Mutating a minibinder against a GCN5 N-acetyltransferase

The target is N-acetyltransferase GCN5 from Gammaproteobacteria: MEIRVFRQEDFEEVITLWERCDLLRPWNDPEMDIERKMNHDVSLFLVAEVNGEVVGTVMGGYDGHRGSAYYLGVHPEFRGRGIANAVA

The starting minibinder is: MEKRIKFDKLEFDEKTAKEFKIEFVLVDNRLQVYASKGGYSKEDKEKFLKEVFKNILIFFIKTGPGSAKDSDLYIDSKTKNSLQIKMSIPLQ

Computed backbone of the complex, before any changes:
Amino acid sequence: MEIRVFRQEDFEEVITLWERCDLLRPWNDPEMDIERKMNHDVSLFLVAEVNGEVVGTVMGGYDGHRGSAYYLGVHPEFRGRGIANAVA
Amino acid sequence: MEKRIKFDKLEFDEKTAKEFKIEFVLVDNRLQVYASKGGYSKEDKEKFLKEVFKNILIFFIKTGPGSAKDSDLYIDSKTKNSLQIKMSIPLQ
């Protein structure tokens, strides 16, 4: 598993992943969100890659005052199980 | 009920591991992230933030919340000699 900065070649795969993660909303334009991020600061837009496949993303941001986390999700087939409840 | 899950960072070199701490706490369907690093400079802040987001993504892959709602996070950066972050991420 490798975690790296998003690259242009990931574009279509990342959009598909976000759809699978139920991260897309009718009022958002994910293509424009990616384009905007690439034109400003992509350094916190991270992808996780396994065997050449993008399996997770986080679009992190920081504007000098506040941080943000958008489009945070993991491919359903690559998720670990939920955190075990320590109380039985 | 509060559940505390400690998750050690992954893929840090020895120097970074010595100066970088991160803790994940699951409270009511929110993931709280507490991170700190000794030293404070602009370059350190950028690297610190990248490691925090990297570890959040690793946490999601290994422990499996699946996905999270979009979130505006506050970064509470400072003491005299350290960077500190507290985040609260709503899970979905």

All structures and binding effects described here are computed, and none has been measured.

Round 1. Together, Lys54→Val and Asp72→Leu in the binder are predicted to weaken binding. Lys54 rests against target Ile3, whereas the shorter valine only grazes target Leu44 and Leu46. Leucine at 72 cannot make the aspartate's hydrogen bond to target Tyr70, and the pose shifts. Either loss could be responsible, so the starting design remains the baseline.

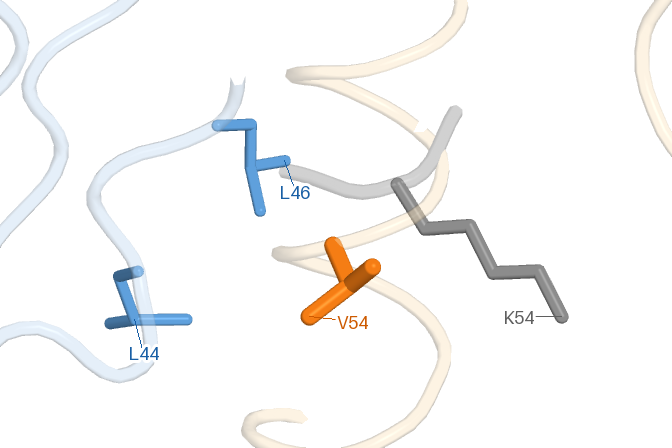
Lys54→Val near target Leu44 and Leu46, with the old binder laid onto the new pose, the old side chain gray, the new one orange and target residues blue. Only one of the repeated predictions is pictured each time, with dashes for its possible hydrogen bonds; the text follows the consensus of the predictions, so the two can differ.

Round 2. Leu49→Lys with Phe60→Trp gives a poorer predicted binder. Both sit on the binder's first helix. Lysine keeps the leucine's contact with target Tyr62 but loses target Leu44, while tryptophan stays on target Leu72 and also reaches Ile83. The binder settles differently, perhaps because of the added charge or the bulkier ring.

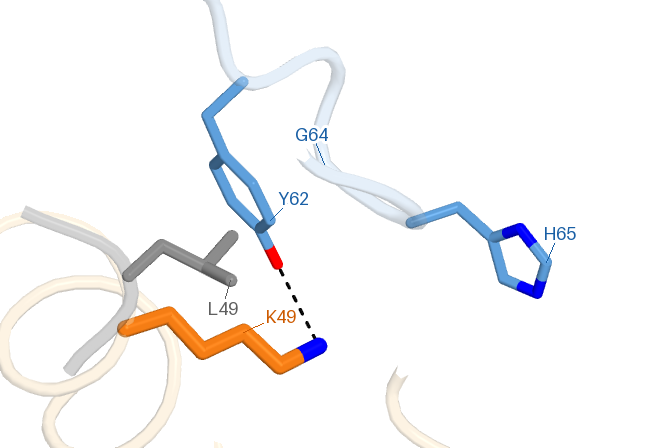
Lys49 replacing leucine near target Tyr62, Gly64 and His65, with the old binder laid onto the new pose.

Round 3. With Leu57→Phe, Ile61→Met and Asp70→Glu, predicted affinity decreases. The binder's helical Leu57 fits a largely nonpolar patch of target sheet. Phenylalanine reaches target Val74 but gives up Leu46, Val47, Ala48 and Val58, suggesting that a flat ring fits less well. Met61 preserves the isoleucine's packing, and Glu70 loses a hydrogen bond to the backbone of target Tyr71.

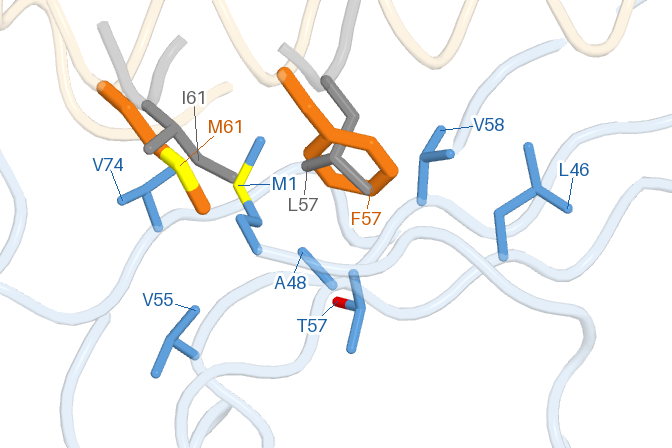
Leu57→Phe and Ile61→Met among target Met1, Leu46, Ala48, Val58 and Val74.

Round 4. Phe53→Leu, Leu73→Val and Thr79→Ser are predicted to strengthen binding, and all three enter the baseline. On the helix, Leu53 keeps target Leu44 and Val58 while letting go of Gly60, Ser68 and Ala69. Val73, on the binder's fourth strand, retains the backbone hydrogen bond to target Gly67, and position 79 has no lasting contact either way. Smaller side chains may seat more comfortably, but the contacts do not clearly explain the gain.

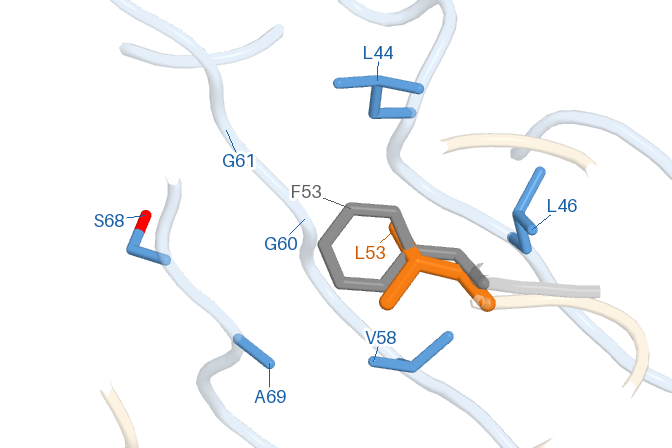
Phe53→Leu beside target Leu44, Val58, Gly60, Ser68 and Ala69.

Round 5. The combination of Lys45→Phe, Ala68→Met and Lys69→Tyr is predicted to diminish binding sharply. Phe45 lies on target Tyr62 as the lysine does, and position 69 stays peripheral. In the binder's loop, however, Met68 loses the alanine's backbone hydrogen bond to target Leu72, and the one from binder Gly66 to target Val74 goes too. A larger side chain may be prying the loop away.

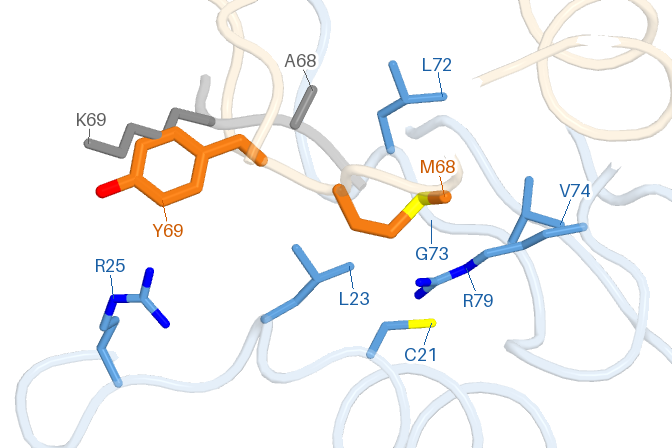
Ala68→Met and Lys69→Tyr near target Leu23, Arg25, Leu72 and Val74.

Round 6. Phe60→Tyr plus Ala68→Leu scores far below the baseline. Both new residues still touch target Leu72, and the backbone hydrogen bond at 68 survives, but binder Ile56 loses its hold on that leucine. Crowding around it is plausible, as is a cost for placing a hydroxyl in nonpolar surroundings.

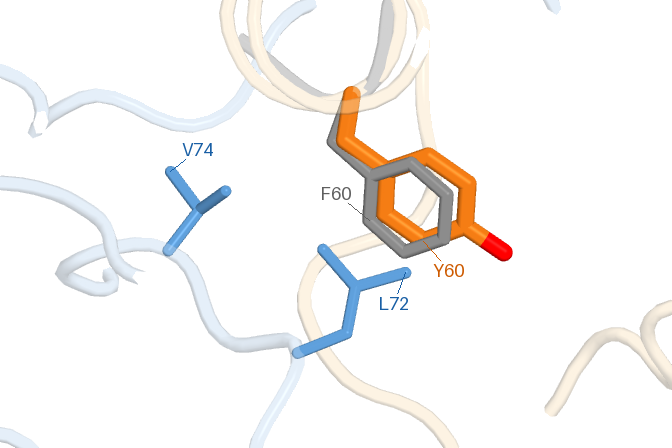
Phe60→Tyr beside target Leu72 and Val74.

Round 7. Pairing Glu46→Asp with Phe60→Tyr makes a much poorer predicted binder. The shorter acid on the helix no longer reaches target Leu44. Tyr60 adds target Val74 to its contact with Leu72, yet the pose moves and binder Ile56 again leaves target Leu72. That repeated loss points toward the tyrosine, although it has not been tested alone.

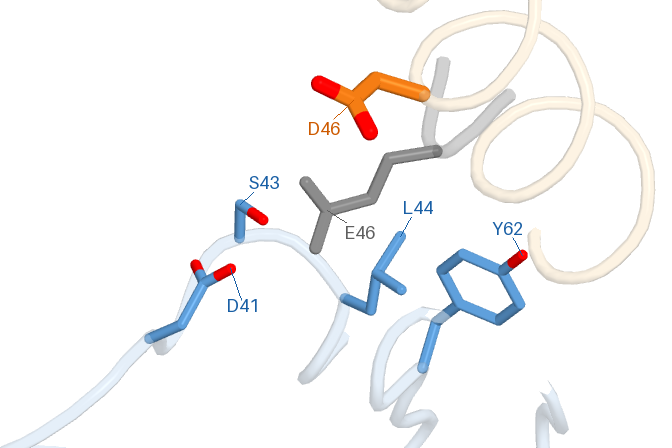
Glu46→Asp near target Asp41, Ser43, Leu44 and Tyr62.

Round 8. Thr63→Glu, Asp70→Glu and Ser71→Ile leave predicted affinity about the same. Ile71, on the binder's strand, keeps the serine's backbone hydrogen bond to target Ala69 and adds packing against Ala69 and Leu72. Glu70 stays on target Tyr70, but Glu63 loosens the threonine's contact with target Ile83, and backbone bonds to target Val74 and Gly67 disappear. Gains and losses may cancel, and the baseline is unchanged.

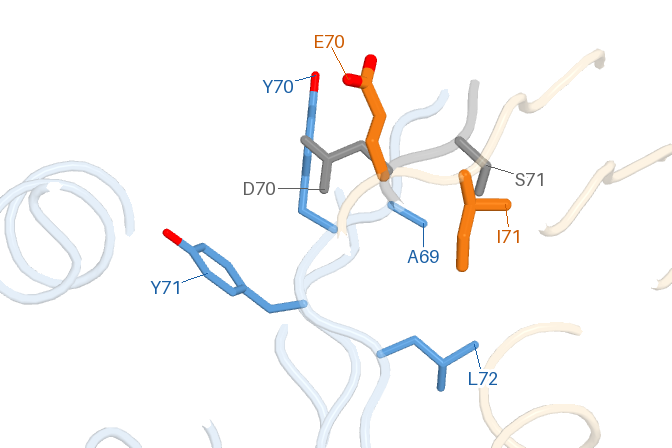
Ser71→Ile and Asp70→Glu along target Ala69, Tyr70, Tyr71 and Leu72.

Round 9. Leu53→Arg and Asp70→Met are predicted to weaken binding greatly. Arginine abandons the leucine's partners, target Leu44 and Val58, and hydrogen-bonds to the target backbone at Gly61 and Ser68. Met70 only brushes target Tyr70. The new polar contacts probably cannot repay the lost nonpolar packing and the cost of drawing a charge out of water.

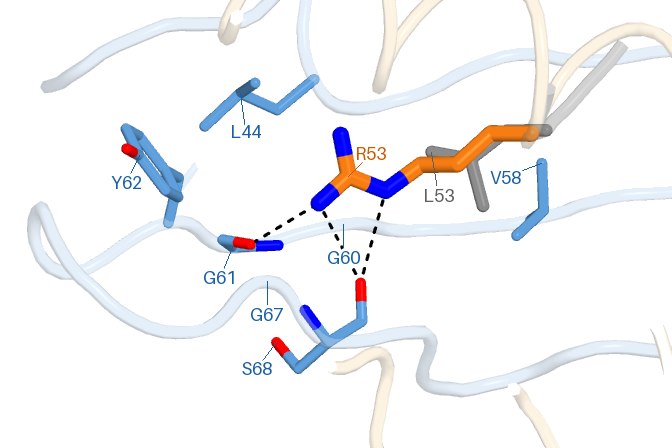
Leu53→Arg among target Leu44, Val58, Gly61 and Ser68.

Round 10. Glu46→Lys with Asp70→Glu scores level with the baseline. Lysine turns a like-charge encounter with target Asp41 into a salt bridge, hydrogen-bonds to target Ser43 and keeps the packing on Leu44. Glu70 touches target Tyr70 as before. Attractive as the salt bridge looks, water may compete well for these charges, and neither mutation is kept.

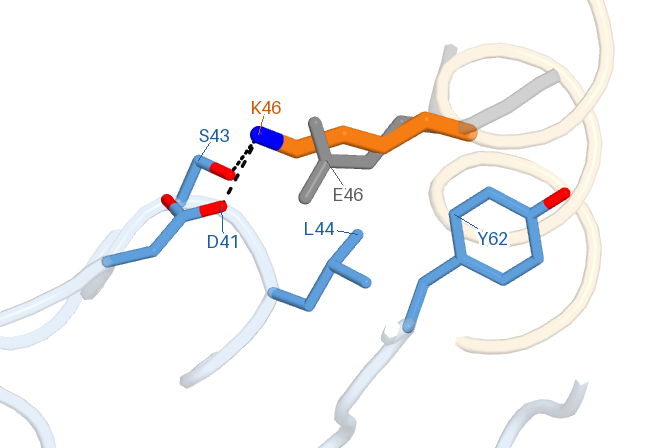
Glu46→Lys beside target Asp41, Ser43, Leu44 and Tyr62.

Round 11. When Leu57→Tyr, Lys62→Ser and Asp70→Glu are combined, predicted affinity decreases steeply. Tyr57 loses target Thr57 and extends toward target Met1 and Val74, while Ser62 drops the lysine's backbone hydrogen bond to target Ile83. Since Glu70 has been tolerated, suspicion falls on the helix mutations, and round 3 also hints that a ring sits badly at 57.

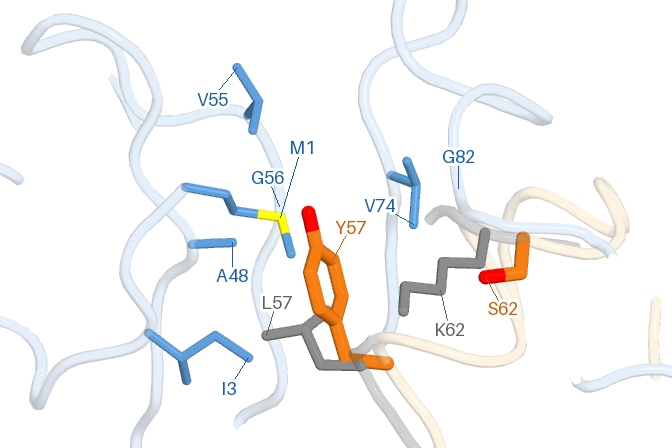
Leu57→Tyr and Lys62→Ser near target Met1, Ile3, Ala48, Val74 and Gly82.

Round 12. Glu11→Asp and Leu57→Val make little difference to predicted binding and are not retained. Binder position 11 is a loop residue that at most grazes the target. Val57 keeps target Ile3 and touches Val58, while losing Ala48, Gly56 and Thr57. This patch seems to accept a smaller aliphatic side chain more readily than a larger aromatic one.

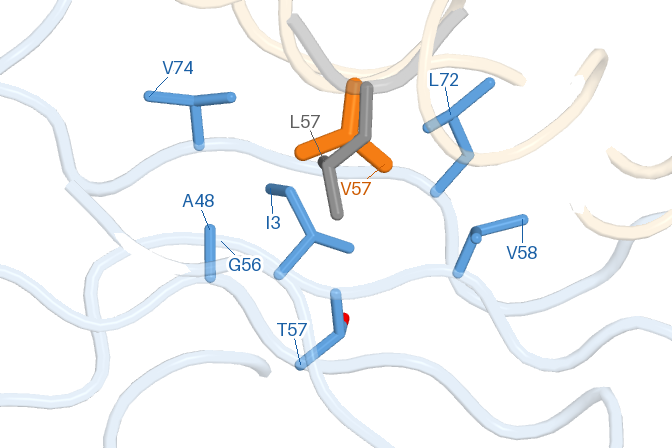
Leu57→Val facing target Ile3, Ala48, Gly56, Thr57 and Val58.

Round 13. A variant carrying Ile61→Leu and Ala68→Arg is a far poorer predicted binder. Leu61 reproduces the isoleucine's contacts with target Met1, Val74 and Gly80. Arg68 keeps its backbone bond to target Leu72 but no longer packs against it, and binder Gly66 and Val73 lose their backbone bonds to the target. Bulk at 68 is the likelier cause.

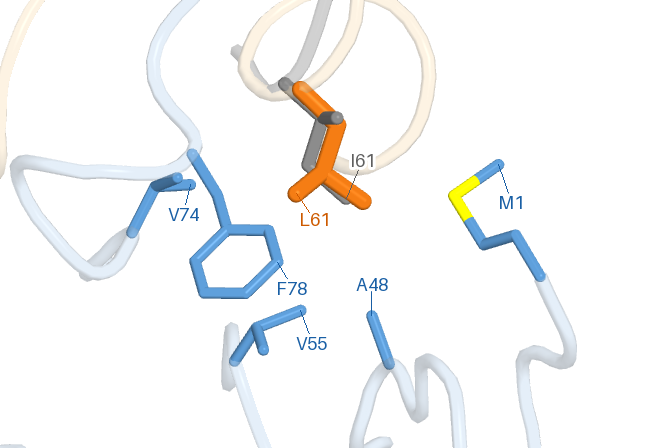
Ile61→Leu among target Met1, Ala48, Val55, Val74 and Phe78.

Round 14. After Phe12→Leu and Ile61→Val, predicted affinity is essentially unchanged, and the baseline stands. Binder loop position 12 has no persistent target contact with either residue. Val61 still packs against target Met1 and Val74, though the backbone bond to target Gly80 is gone. Keeping the nonpolar contact is apparently enough here.

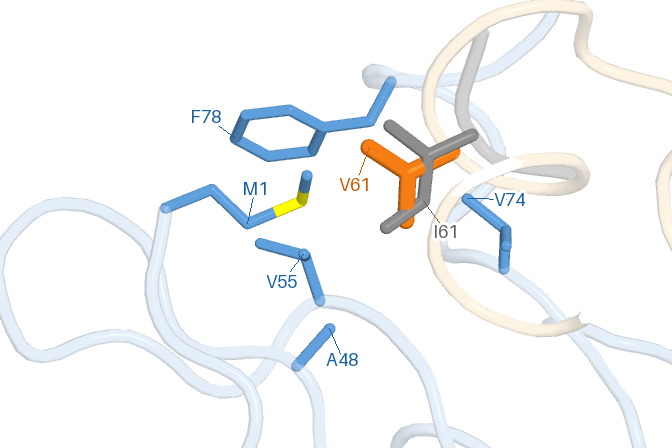
Ile61→Val near target Met1, Val55, Val74 and Phe78.

Round 15. Lys42→Phe and Ser71→Phe are predicted to boost binding, and both join the baseline. Binder loop position 42 has no stable contact before or after. Phe71 preserves the backbone bond to target Ala69 and adds packing on Ala69 and Leu72. Ile71 gains those same partners in round 8, but this time no contacts are lost elsewhere. The ring at 71 is the natural explanation, though an indirect effect from 42 is possible.

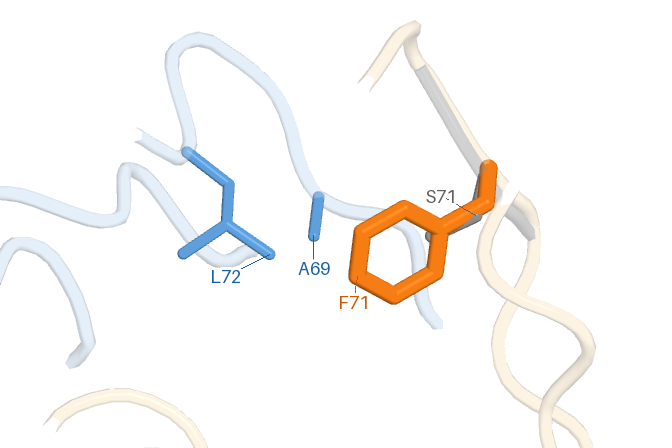
Ser71→Phe against target Ala69 and Leu72.

Round 16. Gln32→Arg, Pro65→Leu and Lys69→Gln together score on a par with the baseline and are not adopted. Binder position 32 lies on the third strand and the other two in a loop. None engages the target consistently in either form, which fits the neutral result.

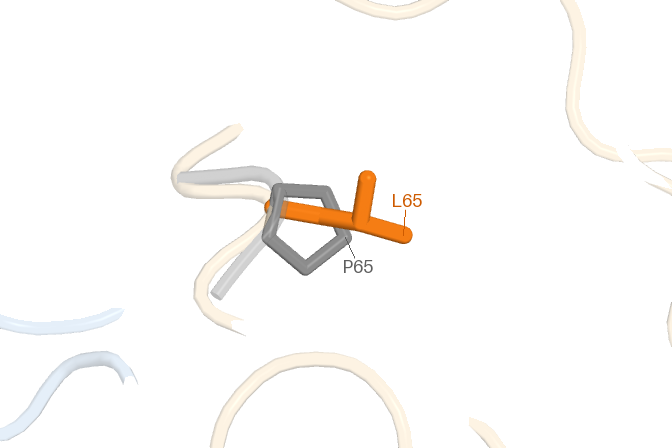
Pro65→Leu, with no target residue close enough to be drawn.

Round 17. Leu53→Lys, Asp70→Glu and Phe71→Ser are predicted to weaken binding severely. The variant cannot be placed reliably on the target, so its contacts are unknown. Serine presumably forfeits the phenylalanine's packing, but Ser71 and Glu70 have coexisted in a tolerated design. That makes Lys53, a charge where leucine meets target Leu44 and Val58, the main suspect, echoing the arginine of round 9.

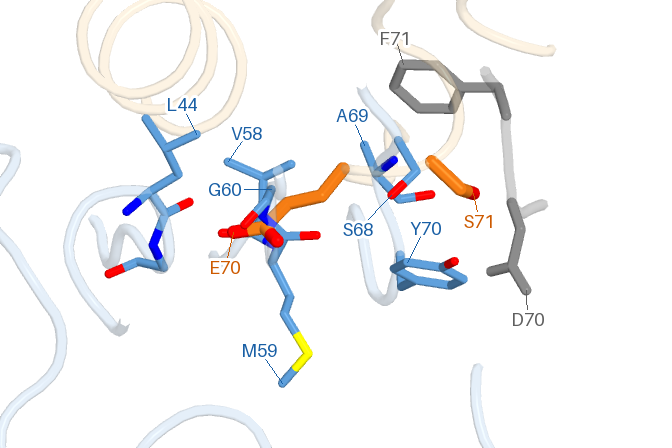
Phe71→Ser and Asp70→Glu near target Val58, Ser68, Ala69 and Tyr70, with the variant laid onto the earlier design's pose.

Round 18. With Ser67→Val, Ala68→Arg and Ile75→Tyr, the design scores far below the baseline. Val67 loses the serine's hydrogen bond to the backbone of target Cys21. Arg68 bonds there instead, but leaves target Leu72 and approaches the like charge of target Arg79. Binder Gly66 also detaches from target Val74. Tyr75 keeps target Tyr62 and adds Arg66, so the damage probably lies in the loop.

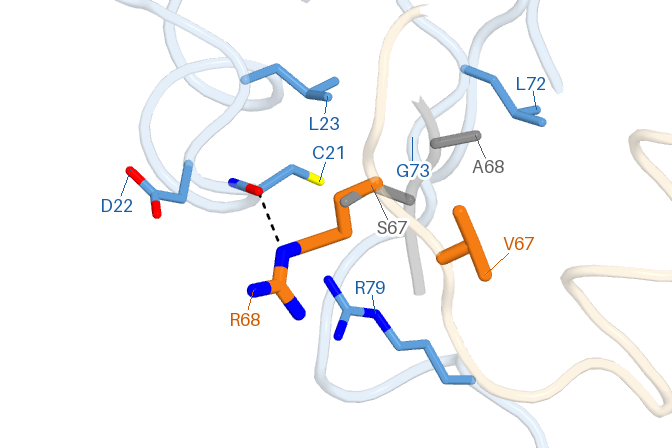
Ala68→Arg and Ser67→Val among target Cys21, Leu23, Leu72 and Arg79.

Round 19. Lys62→Met, Gly64→Ser and Ala68→Leu are predicted to diminish binding. Met62 loses the lysine's packing on target Ile83, while Ser64 makes firmer contact with target Arg79. Leu68 only skims target Leu72, the pose shifts, and the loop's backbone bonds to target Leu72 and Val74 are lost. Once more, enlarging 68 accompanies a worse prediction.

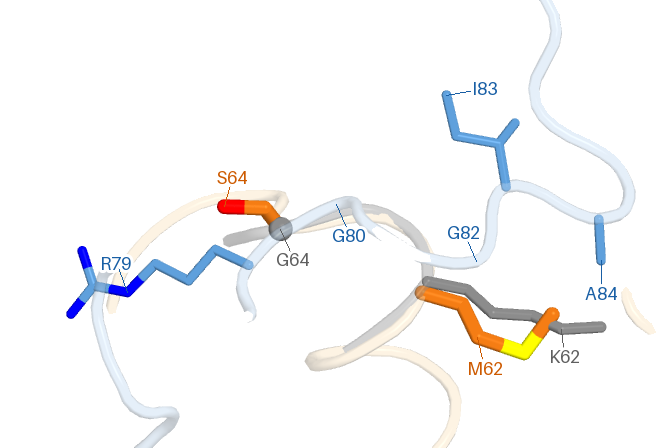
Lys62→Met and Gly64→Ser near target Arg79, Gly80, Gly82 and Ile83.

The best design is that of round 15, which carries Lys42→Phe, Phe53→Leu, Ser71→Phe, Leu73→Val and Thr79→Ser. It is a better predicted binder than the start, and its interface is modelled with confidence.

Its sequence is: MEKRIKFDKLEFDEKTAKEFKIEFVLVDNRLQVYASKGGYSFEDKEKFLKEVLKNILIFFIKTGPGSAKDFDVYIDSKSKNSLQIKMSIPLQ

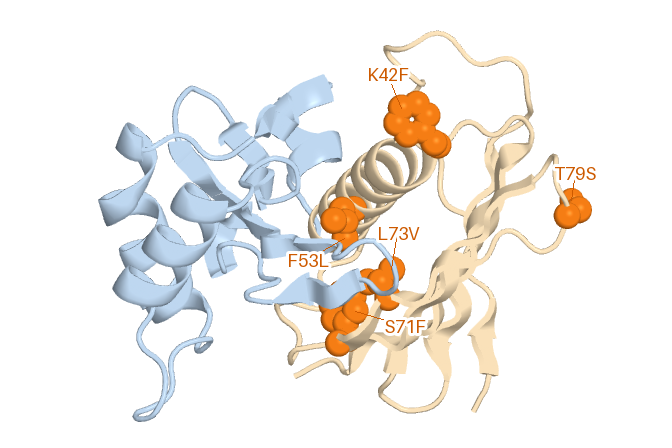
The whole final complex, with the target pale blue, the binder pale orange and side chains that differ from the start as orange spheres.

The predictions favor a binder that lays compact nonpolar side chains from its helix onto the target's sheet and neighboring loops. Binder Leu49 and Leu53 cover target Leu44, with Leu53 also on Val58. Leucine or valine at 57 meets target Ile3, and isoleucine or valine at 61 meets target Met1 and Val74. Target Leu72 is a focal point, gathering binder Ile56, Phe60, Ala68, Phe71 and Ile89.

They also favor backbone pairing, from binder Gly66, Ala68, Phe71 and Val73 to target Val74, Leu72, Ala69 and Gly67, respectively. Position 68 appears to need a side chain as small as alanine, whereas 71 has room for an aromatic ring. Charge matters less at binder 46, where lysine and glutamate perform alike, and 70 accepts either acid.

The things to avoid are positive charge at binder positions 53 and probably 49, aromatic rings at 57, tyrosine or tryptophan at 60, and bulk at 68. Because every round changes several residues at once, these preferences are inferences, strongest where the same pattern recurs.